Engineer: The target is the regulatory protein Spx from Alphaproteobacteria.

Target sequence: MITVYGLKNCDTCRKAMKWLDEQGLRHQFIDVRKDGVEEADITRWIDAVGWETLLNKRGTTWRGLGDAVKESTNESTAAALMAAHPALIKRPVFEMNGRVVVGFRDEQRRLLEDG

Starting binder: GLTEKEVEEIFEDIEDMMDNIDDLFEDRILKRLKKEGGFSEKELKEVRSIFDYIFDLLVKIIMFMKKKALERVRNQ

Backbone model:
């Protein structure tokens, strides 16, 4: 069972869900904004991949934050900031058997196939 | 009229659309220019830089529109 966290309107998340279906991999989807996520979930992902890897700086949400917030973002503040602004979490996040995979490029697809 | 929650949902949809456009630009436009158009890494970097500048301006416009929409709802 793979749990996919993301945003319903994210095209990459839709592609990932379609790909998982095509591979016959059992999965479920959680919308981090609509369904919500706990700060504990975000901390678990940060522990696995690092806060800088998990943080989405390319999207509209990060770009819309004030400079002071951006400058104060670090290891100790990142989880709370992502909980307050779920679109800051890179998407999709895959969680399976205690493993965390972030993103949906060739490397991530290979990792998901290997289980 | 719209509620504050409905305004936030509308702007979330707009922001999500813009994020999809950024992904499309990277995955479909930049990758094709590299593979098929013969663009150098320096040229691709320049194109990405110009796109980022425009994208930041669009974010400013959207944030201003959201601010004004929320002000109108809160003043009802």
């Amino acid at each position: 069972m793979i749990t996919v966290y993301g945003l319903k309107n994210c095209d990459t998340c839709r592609k990932a869900m379609k790909w998982l279906d095509e591979q016959g991999l059992r999965h479920q989807f959680i919308d981090v904004r609509k369904d919500g996520v706990e700060e504990a979930d975000i901390t678990r992902w940060i522990d696995a991949v690092g806060w800088e890897t998990l943080l989405n700086k390319r999207g509209t949400t990060w770009r819309g934050l004030g400079d002071a917030v951006k400058e104060s973002t670090n290891e100790s503040t990142a989880a709370a900031l992502m909980a307050a602004h779920p679109a800051l979490i890179k998407r999709p996040v895959f969680e399976m058997n205690g493993r965390v995979v972030v993103g949906f490029r060739d490397e991530q697809r290979r990792l998901l196939e290997d289980g | 009229g719209l509620t504050e929650k409905e305004v936030e949902e509308i702007f979330e949809d707009i922001e999500d659309m813009m994020d999809n456009i950024d992904d499309l630009f990277e995955d479909r436009i930049l990758k094709r220019l590299k593979k098929e158009g013969g663009f150098s890494e320096k040229e691709l970097k320049e194109v990405r830089s110009i796109f980022d500048y425009i994208f930041d301006l669009l974010v400013k416009i959207i944030m201003f529109m959201k601010k004004k929409a929320l002000e109108r709802v809160r003043n009802q």

Analyst: All structures and binding outcomes here are computed, not measured.

Engineer: In the binder's first helix, Glu26 grazes target Arg58 and Asp27 grazes target Arg105. In the second, Asp56 forms a salt bridge with target Arg63. What does p.Glu26Asp + p.Asp27Leu + p.Asp56Glu do to affinity?

Analyst: It leaves predicted affinity about the same, so the starting design remains the baseline. Asp26 pairs with both target Arg58 and Arg105, Leu27 rests against Arg105, and Glu56 keeps its bridge. The added contacts bring no net benefit.

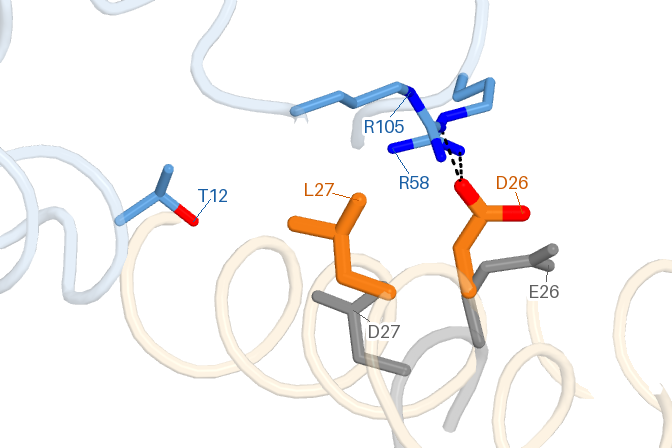
Substitutions p.Glu26Asp + p.Asp27Leu near target Thr12, Arg58 and Arg105, with old side chains gray, new ones orange and target residues blue. In every panel, a dashed line is a polar contact in that particular model; the description keeps to bonds found in a majority of the models.

Engineer: Binder Asn20 hydrogen-bonds to the backbone of target Asn9 and Asp11, while binder Val59 packs against target Thr60 and Arg63. Is binding better with p.Asn20His + p.Val59His?

Analyst: No, it is predicted to be far worse, and the binder cannot be placed reliably. Either bulky ring might crowd a close-fitting site.

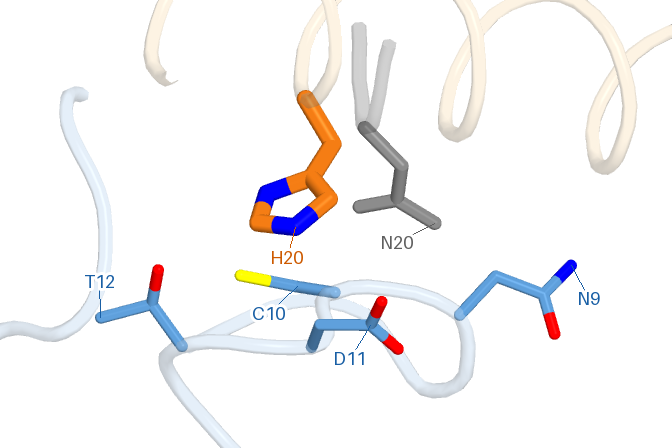
Substitution p.Asn20His beside target Asn9, Cys10, Asp11 and Thr12.

Engineer: Binder Glu12 bridges to target Arg33, Asp23 skims target Thr12 and Arg58, and Phe55 lies against target Thr60 and Arg63. Where does p.Glu12Lys + p.Asp23Asn + p.Phe55Ile land relative to the baseline?

Analyst: Below it, in the predictions. Lys12 still touches target Arg33 without the salt bridge, Asn23 only skims Thr12, and Ile55 reaches Arg63 alone. Putting a positive charge beside arginine is a plausible cost.

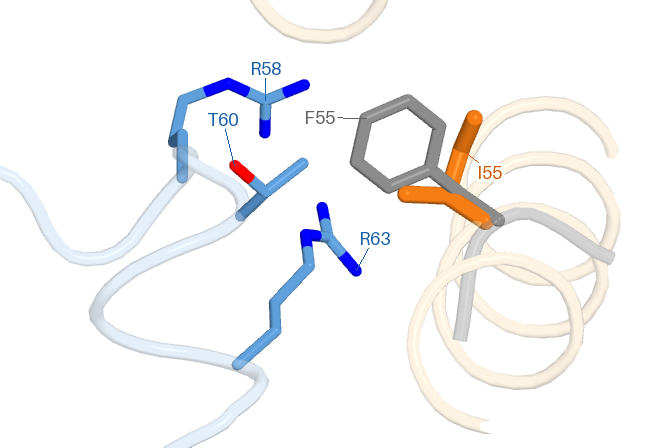
Substitution p.Phe55Ile near target Arg58, Thr60 and Arg63.

Engineer: Binder Met18 also rests on target Thr60. Is binding lower or higher after p.Met18Leu + p.Phe55Met?

Analyst: Higher, as modelled, and this mutant becomes the baseline. Leu18 keeps the contact with target Thr60, while Met55 touches only Arg63. These side chains may fit together more comfortably, but the contacts alone don't explain the gain.

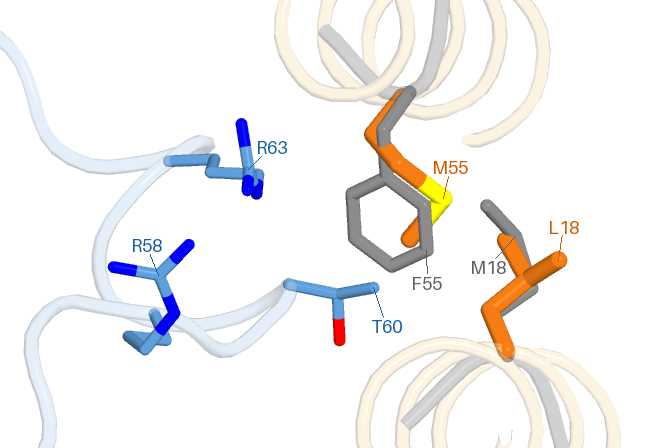
Substitutions p.Met18Leu + p.Phe55Met near target Arg58, Thr60 and Arg63.

Engineer: Binder Arg48 leans on target Arg58 and sits near Arg63, both like charges. Glu26 still grazes that Arg58, and Asp56 bridges to that Arg63. How does p.Glu26Asp + p.Arg48Gln + p.Asp56Val affect affinity?

Analyst: Predicted affinity drops sharply. Asp26 pairs with target Arg58 and Gln48 leaves the interface. Val56 cannot form a salt bridge, and binder Asp52 loses its backbone hydrogen bond to target Arg63. A weaker hold on that arginine is the likely problem.

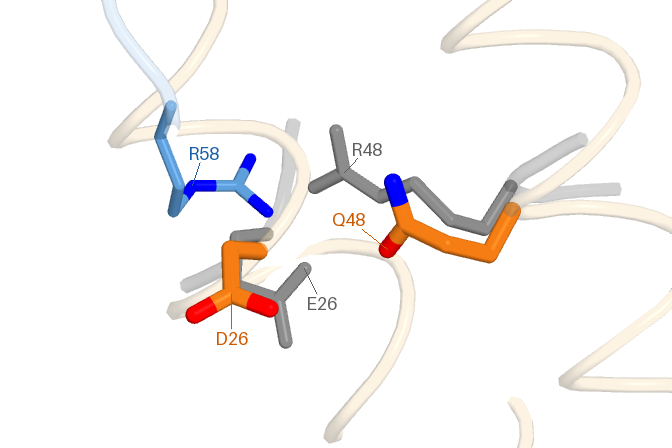
Substitutions p.Glu26Asp + p.Arg48Gln beside target Arg58.

Engineer: Binder Leu18 sits on target Thr60, Asp22 now lightly touches target Arg58 and Arg63, and Arg48 lies near both. Does p.Leu18Val + p.Asp22Asn + p.Arg48Leu bind better?

Analyst: No, the prediction is about the same, and the baseline stays. Val18 still meets target Thr60, Asn22 hydrogen-bonds to the Arg58 backbone, and Leu48 hardly reaches Arg58. Removing the apparent repulsion yields no net gain here.

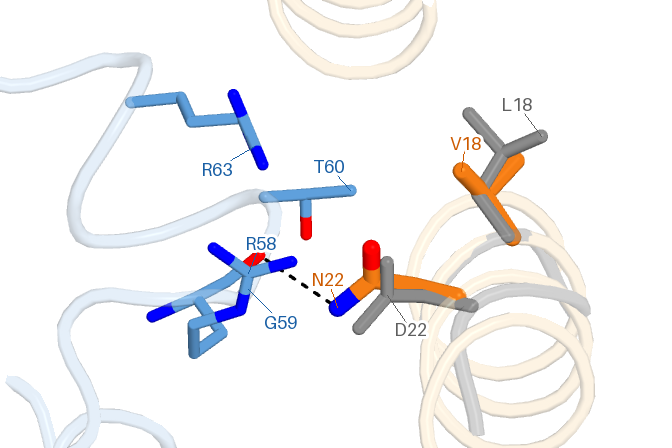
Substitutions p.Leu18Val + p.Asp22Asn near target Arg58, Gly59, Thr60 and Arg63.

Engineer: Along the binder's first helix, Asp13 hydrogen-bonds to target Asn9, Glu15 packs against target Thr60, and Asp23 brushes target Thr12. Where does p.Asp13Asn + p.Glu15Gln + p.Asp23Glu place?

Analyst: Above the baseline in predicted binding, so all three carry forward. Asn13 keeps its bond, Gln15 adds a hydrogen bond to target Thr60, and the longer Glu23 makes one to Thr12. Better pairing with these hydroxyl-bearing residues may help, though no single substitution can take the credit.

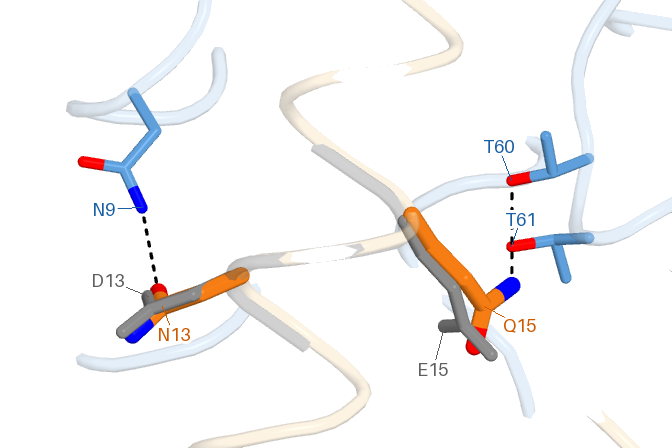
Substitutions p.Asp13Asn + p.Glu15Gln near target Asn9, Thr60 and Thr61.

Engineer: Binder Gln15 and Leu18 now engage target Thr60, and Glu23 holds target Thr12. Is binding lower or higher with p.Gln15Glu + p.Leu18Ala + p.Glu23Lys?

Analyst: It is expected to be lower. Both new hydrogen bonds disappear, Ala18 scarcely reaches target Thr60, and Lys23 lies near the positive target Arg105. Thinner packing and repulsion could both contribute.

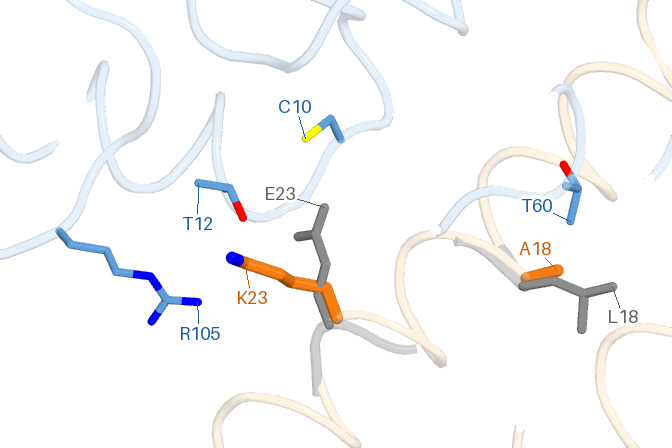
Substitutions p.Leu18Ala + p.Glu23Lys near target Cys10, Thr12, Thr60 and Arg105.

Engineer: Binder Asp19 nestles against target Gly59, hydrogen-bonds to Thr60's side chain and backbone, and bridges to Arg91. Binder Glu12 pairs with target Arg33, and Arg48 leans on target Arg58. What does p.Glu12Asp + p.Asp19Ser + p.Arg48Leu do?

Analyst: It greatly reduces computed affinity. Asp12 keeps its bridge and Leu48 loses contact, while Ser19 only brushes the aspartate's partners. Hydrogen bonds from binder Gln15 and Asp16 also vanish. Serine is probably too short, and lacks the charge, to anchor this spot.

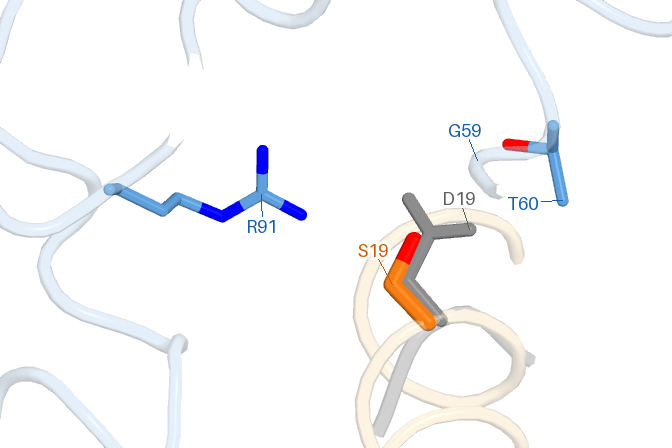
Substitution p.Asp19Ser beside target Gly59, Thr60 and Arg91.

Engineer: Binder Asp52, in the second helix, bridges to target Arg58 and Arg63, while Gln15 and Leu18 cover target Thr60. Is binding better with p.Gln15Leu + p.Leu18Ile + p.Asp52Tyr?

Analyst: No, far worse by prediction. Leu15 and Ile18 still pack against target Thr60, but Tyr52 gives up the salt bridges and backbone hydrogen bond, and binder Met55 slips off target Arg63. This again suggests that the arginine needs its acidic partners.

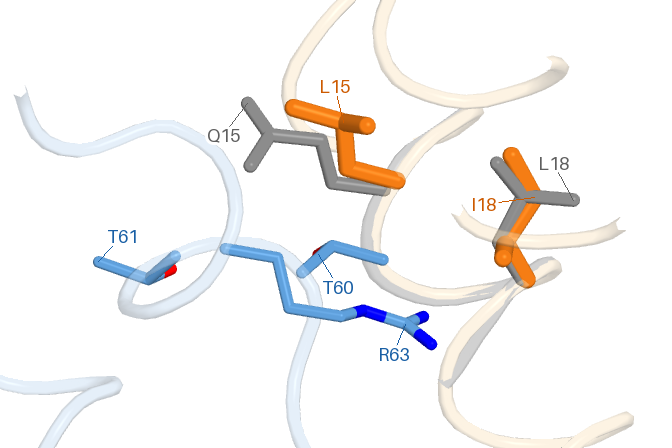
Substitutions p.Gln15Leu + p.Leu18Ile near target Thr60, Thr61 and Arg63.

Engineer: Binder Glu12 pairs with target Arg33, Gln15 bonds to target Thr60, and Asn20 bonds to target Asn9 and Asp11. Where does p.Glu12Asp + p.Gln15Ser + p.Asn20His land?

Analyst: Far below the baseline, as modelled. Asp12 retains the bridge, but Ser15 hardly touches target Thr60, and His20 rests on Asp11 without hydrogen bonds. Binder Glu23 also releases target Thr12. Histidine seems unable to reproduce the amide's geometry.

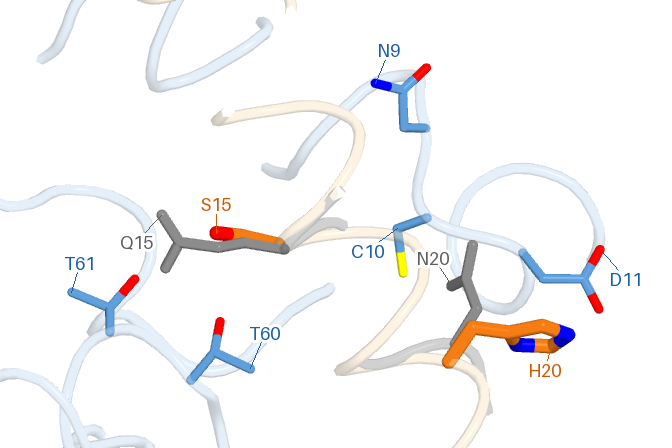
Substitutions p.Gln15Ser + p.Asn20His near target Asn9, Cys10, Asp11, Thr60 and Thr61.

Engineer: Binder Asp19 holds target Thr60 and Arg91, and neighboring Asn20 holds target Asn9 and Asp11. Does binding fall or rise after p.Asp19Glu + p.Asn20Asp?

Analyst: Predicted binding falls steeply, with no dependable bound arrangement. Glu19 may be too long for its site, while Asp20 would lose the amide's hydrogen-bond donor and bring negative charge beside target Asp11.

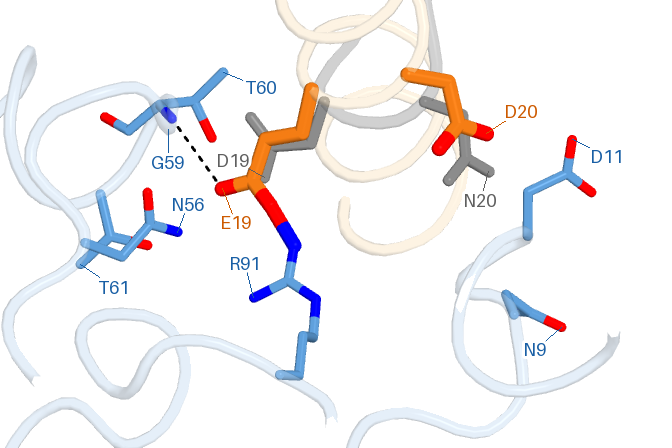
Substitutions p.Asp19Glu + p.Asn20Asp near target Asn9, Asp11, Asn56, Gly59, Thr60, Thr61 and Arg91.

Engineer: Binder Gln15 bonds to target Thr60, Glu41 has no lasting target contact, and Arg48 touches target Arg58. What does p.Gln15Phe + p.Glu41Lys + p.Arg48Thr do to affinity?

Analyst: The prediction hardly moves, so the baseline is retained. Phe15 packs against target Thr60, Lys41 stays clear, and Thr48 skims Arg58. Binder Met63 gains contact with target Gly64. Packing may compensate for the lost hydrogen bond.

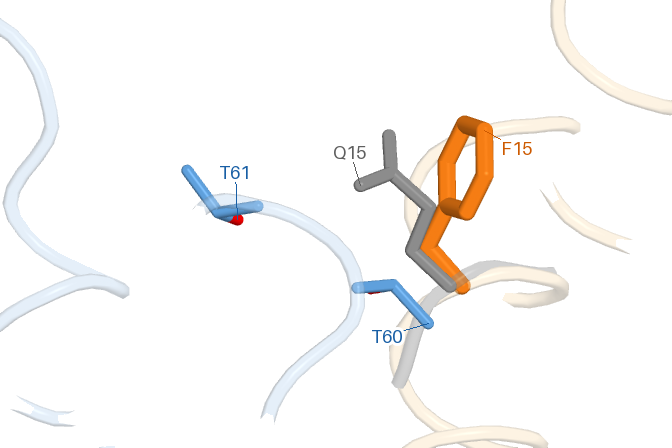
Substitution p.Gln15Phe beside target Thr60 and Thr61.

Engineer: Binder Gln15 and Leu18 contact target Thr60, and Asp56 pairs with target Arg63. Does p.Gln15Val + p.Leu18Pro + p.Asp56Ala bind better?

Analyst: No, it is predicted to be much worse, and its position on the target is uncertain. Proline probably disrupts the first helix, and alanine cannot supply the salt bridge.

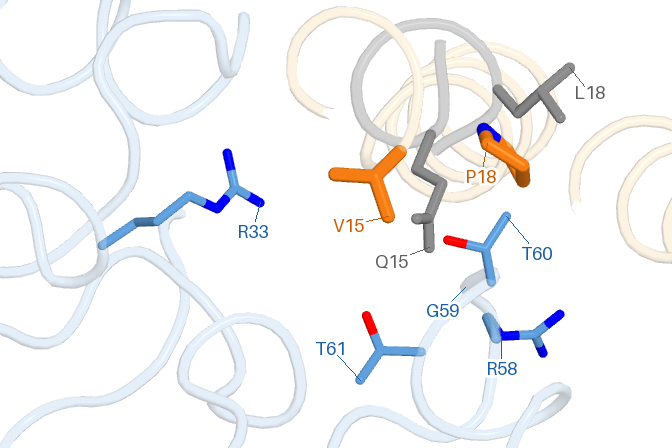
Substitutions p.Gln15Val + p.Leu18Pro near target Arg33, Arg58, Gly59, Thr60 and Thr61.

Engineer: Binder Asn20 bonds to target Asn9 and Asp11, and Met55 lies against target Arg63. Where does p.Asn20His + p.Met55Asn fall relative to the baseline?

Analyst: Far below it in computed binding. Asn55 still touches target Arg63, but His20 again makes no hydrogen bonds, and binder Asn13 and Asp16 lose theirs to target Asn9. Every mutant with His20 fares badly, which implicates it, although it never appears alone.

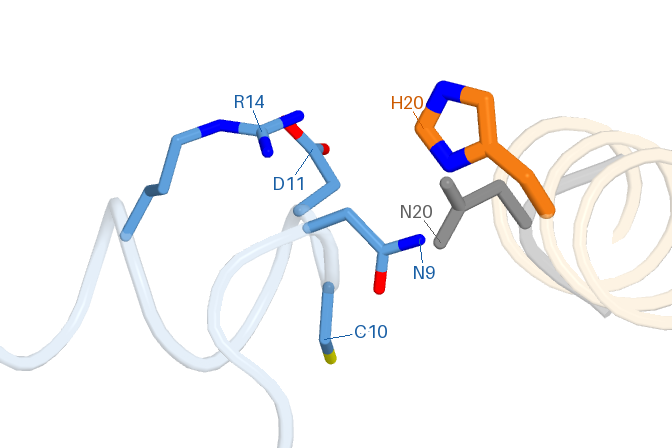
Substitution p.Asn20His near target Asn9, Cys10, Asp11 and Arg14.

Engineer: Binder Leu2, in a loop, makes no steady target contact. Gln15 bonds to target Thr60, and Asp22 bridges to target Arg58 in this baseline. Is binding lower or higher after p.Leu2Met + p.Gln15Phe + p.Asp22Tyr?

Analyst: Higher, by prediction, making this the new baseline. Met2 stays off the interface, Phe15 covers target Thr60, Tyr22 packs against target Arg58, and binder Met63 again meets target Gly64. Aromatic rings pair well with arginine, so Tyr22 is a plausible contributor, but its effect isn't isolated.

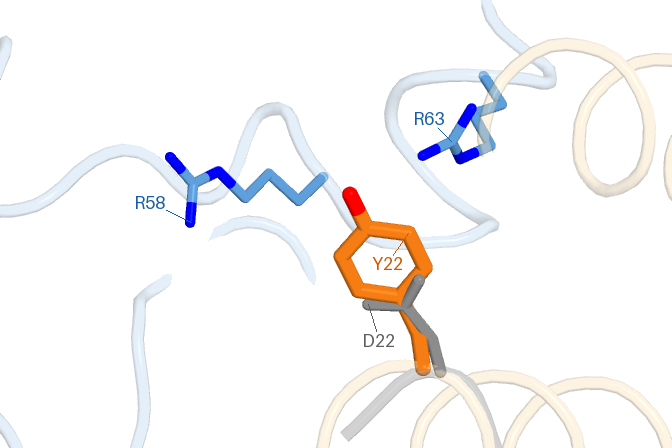
Substitution p.Asp22Tyr beside target Arg58 and Arg63.

Engineer: Which design is best overall?

Analyst: That last mutant, which is predicted to bind far better than the start, with a confidently modelled interface. It carries p.Leu2Met + p.Asp13Asn + p.Glu15Phe + p.Met18Leu + p.Asp22Tyr + p.Asp23Glu + p.Phe55Met.

Final binder: GMTEKEVEEIFENIFDMLDNIYELFEDRILKRLKKEGGFSEKELKEVRSIFDYIMDLLVKIIMFMKKKALERVRNQ

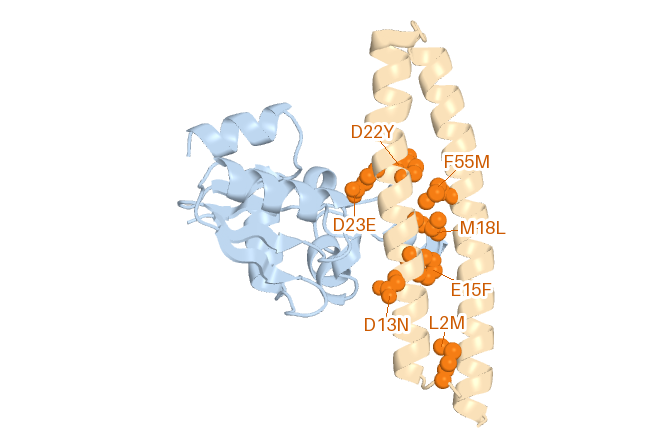
The whole final complex, with the target pale blue, the binder pale orange and side chains that differ from the start as orange spheres.

Engineer: What does this target want from a binder?

Analyst: The predictions favor a precise polar center: binder Asp19 against target Thr60 and Arg91, and binder Asn20 against target Asn9 and Asp11. Around it, binder Glu12 and Asp16 pair with target Arg33, Asp52 and Asp56 with target Arg63, and Glu23 with target Thr12.

They also favor nonpolar packing, with binder Phe15, Leu18 and Val59 on target Thr60, Met55 on target Arg63, and Tyr22 on target Arg58. Binder positions 15, 22 and 48 tolerate varied chemistry.

Since substitutions come in groups, individual effects remain inferences. Still, the predictions argue against replacing binder Asp19 or Asn20, removing the acids at 52 or 56, placing lysine at 12 or 23, and putting alanine or proline at 18.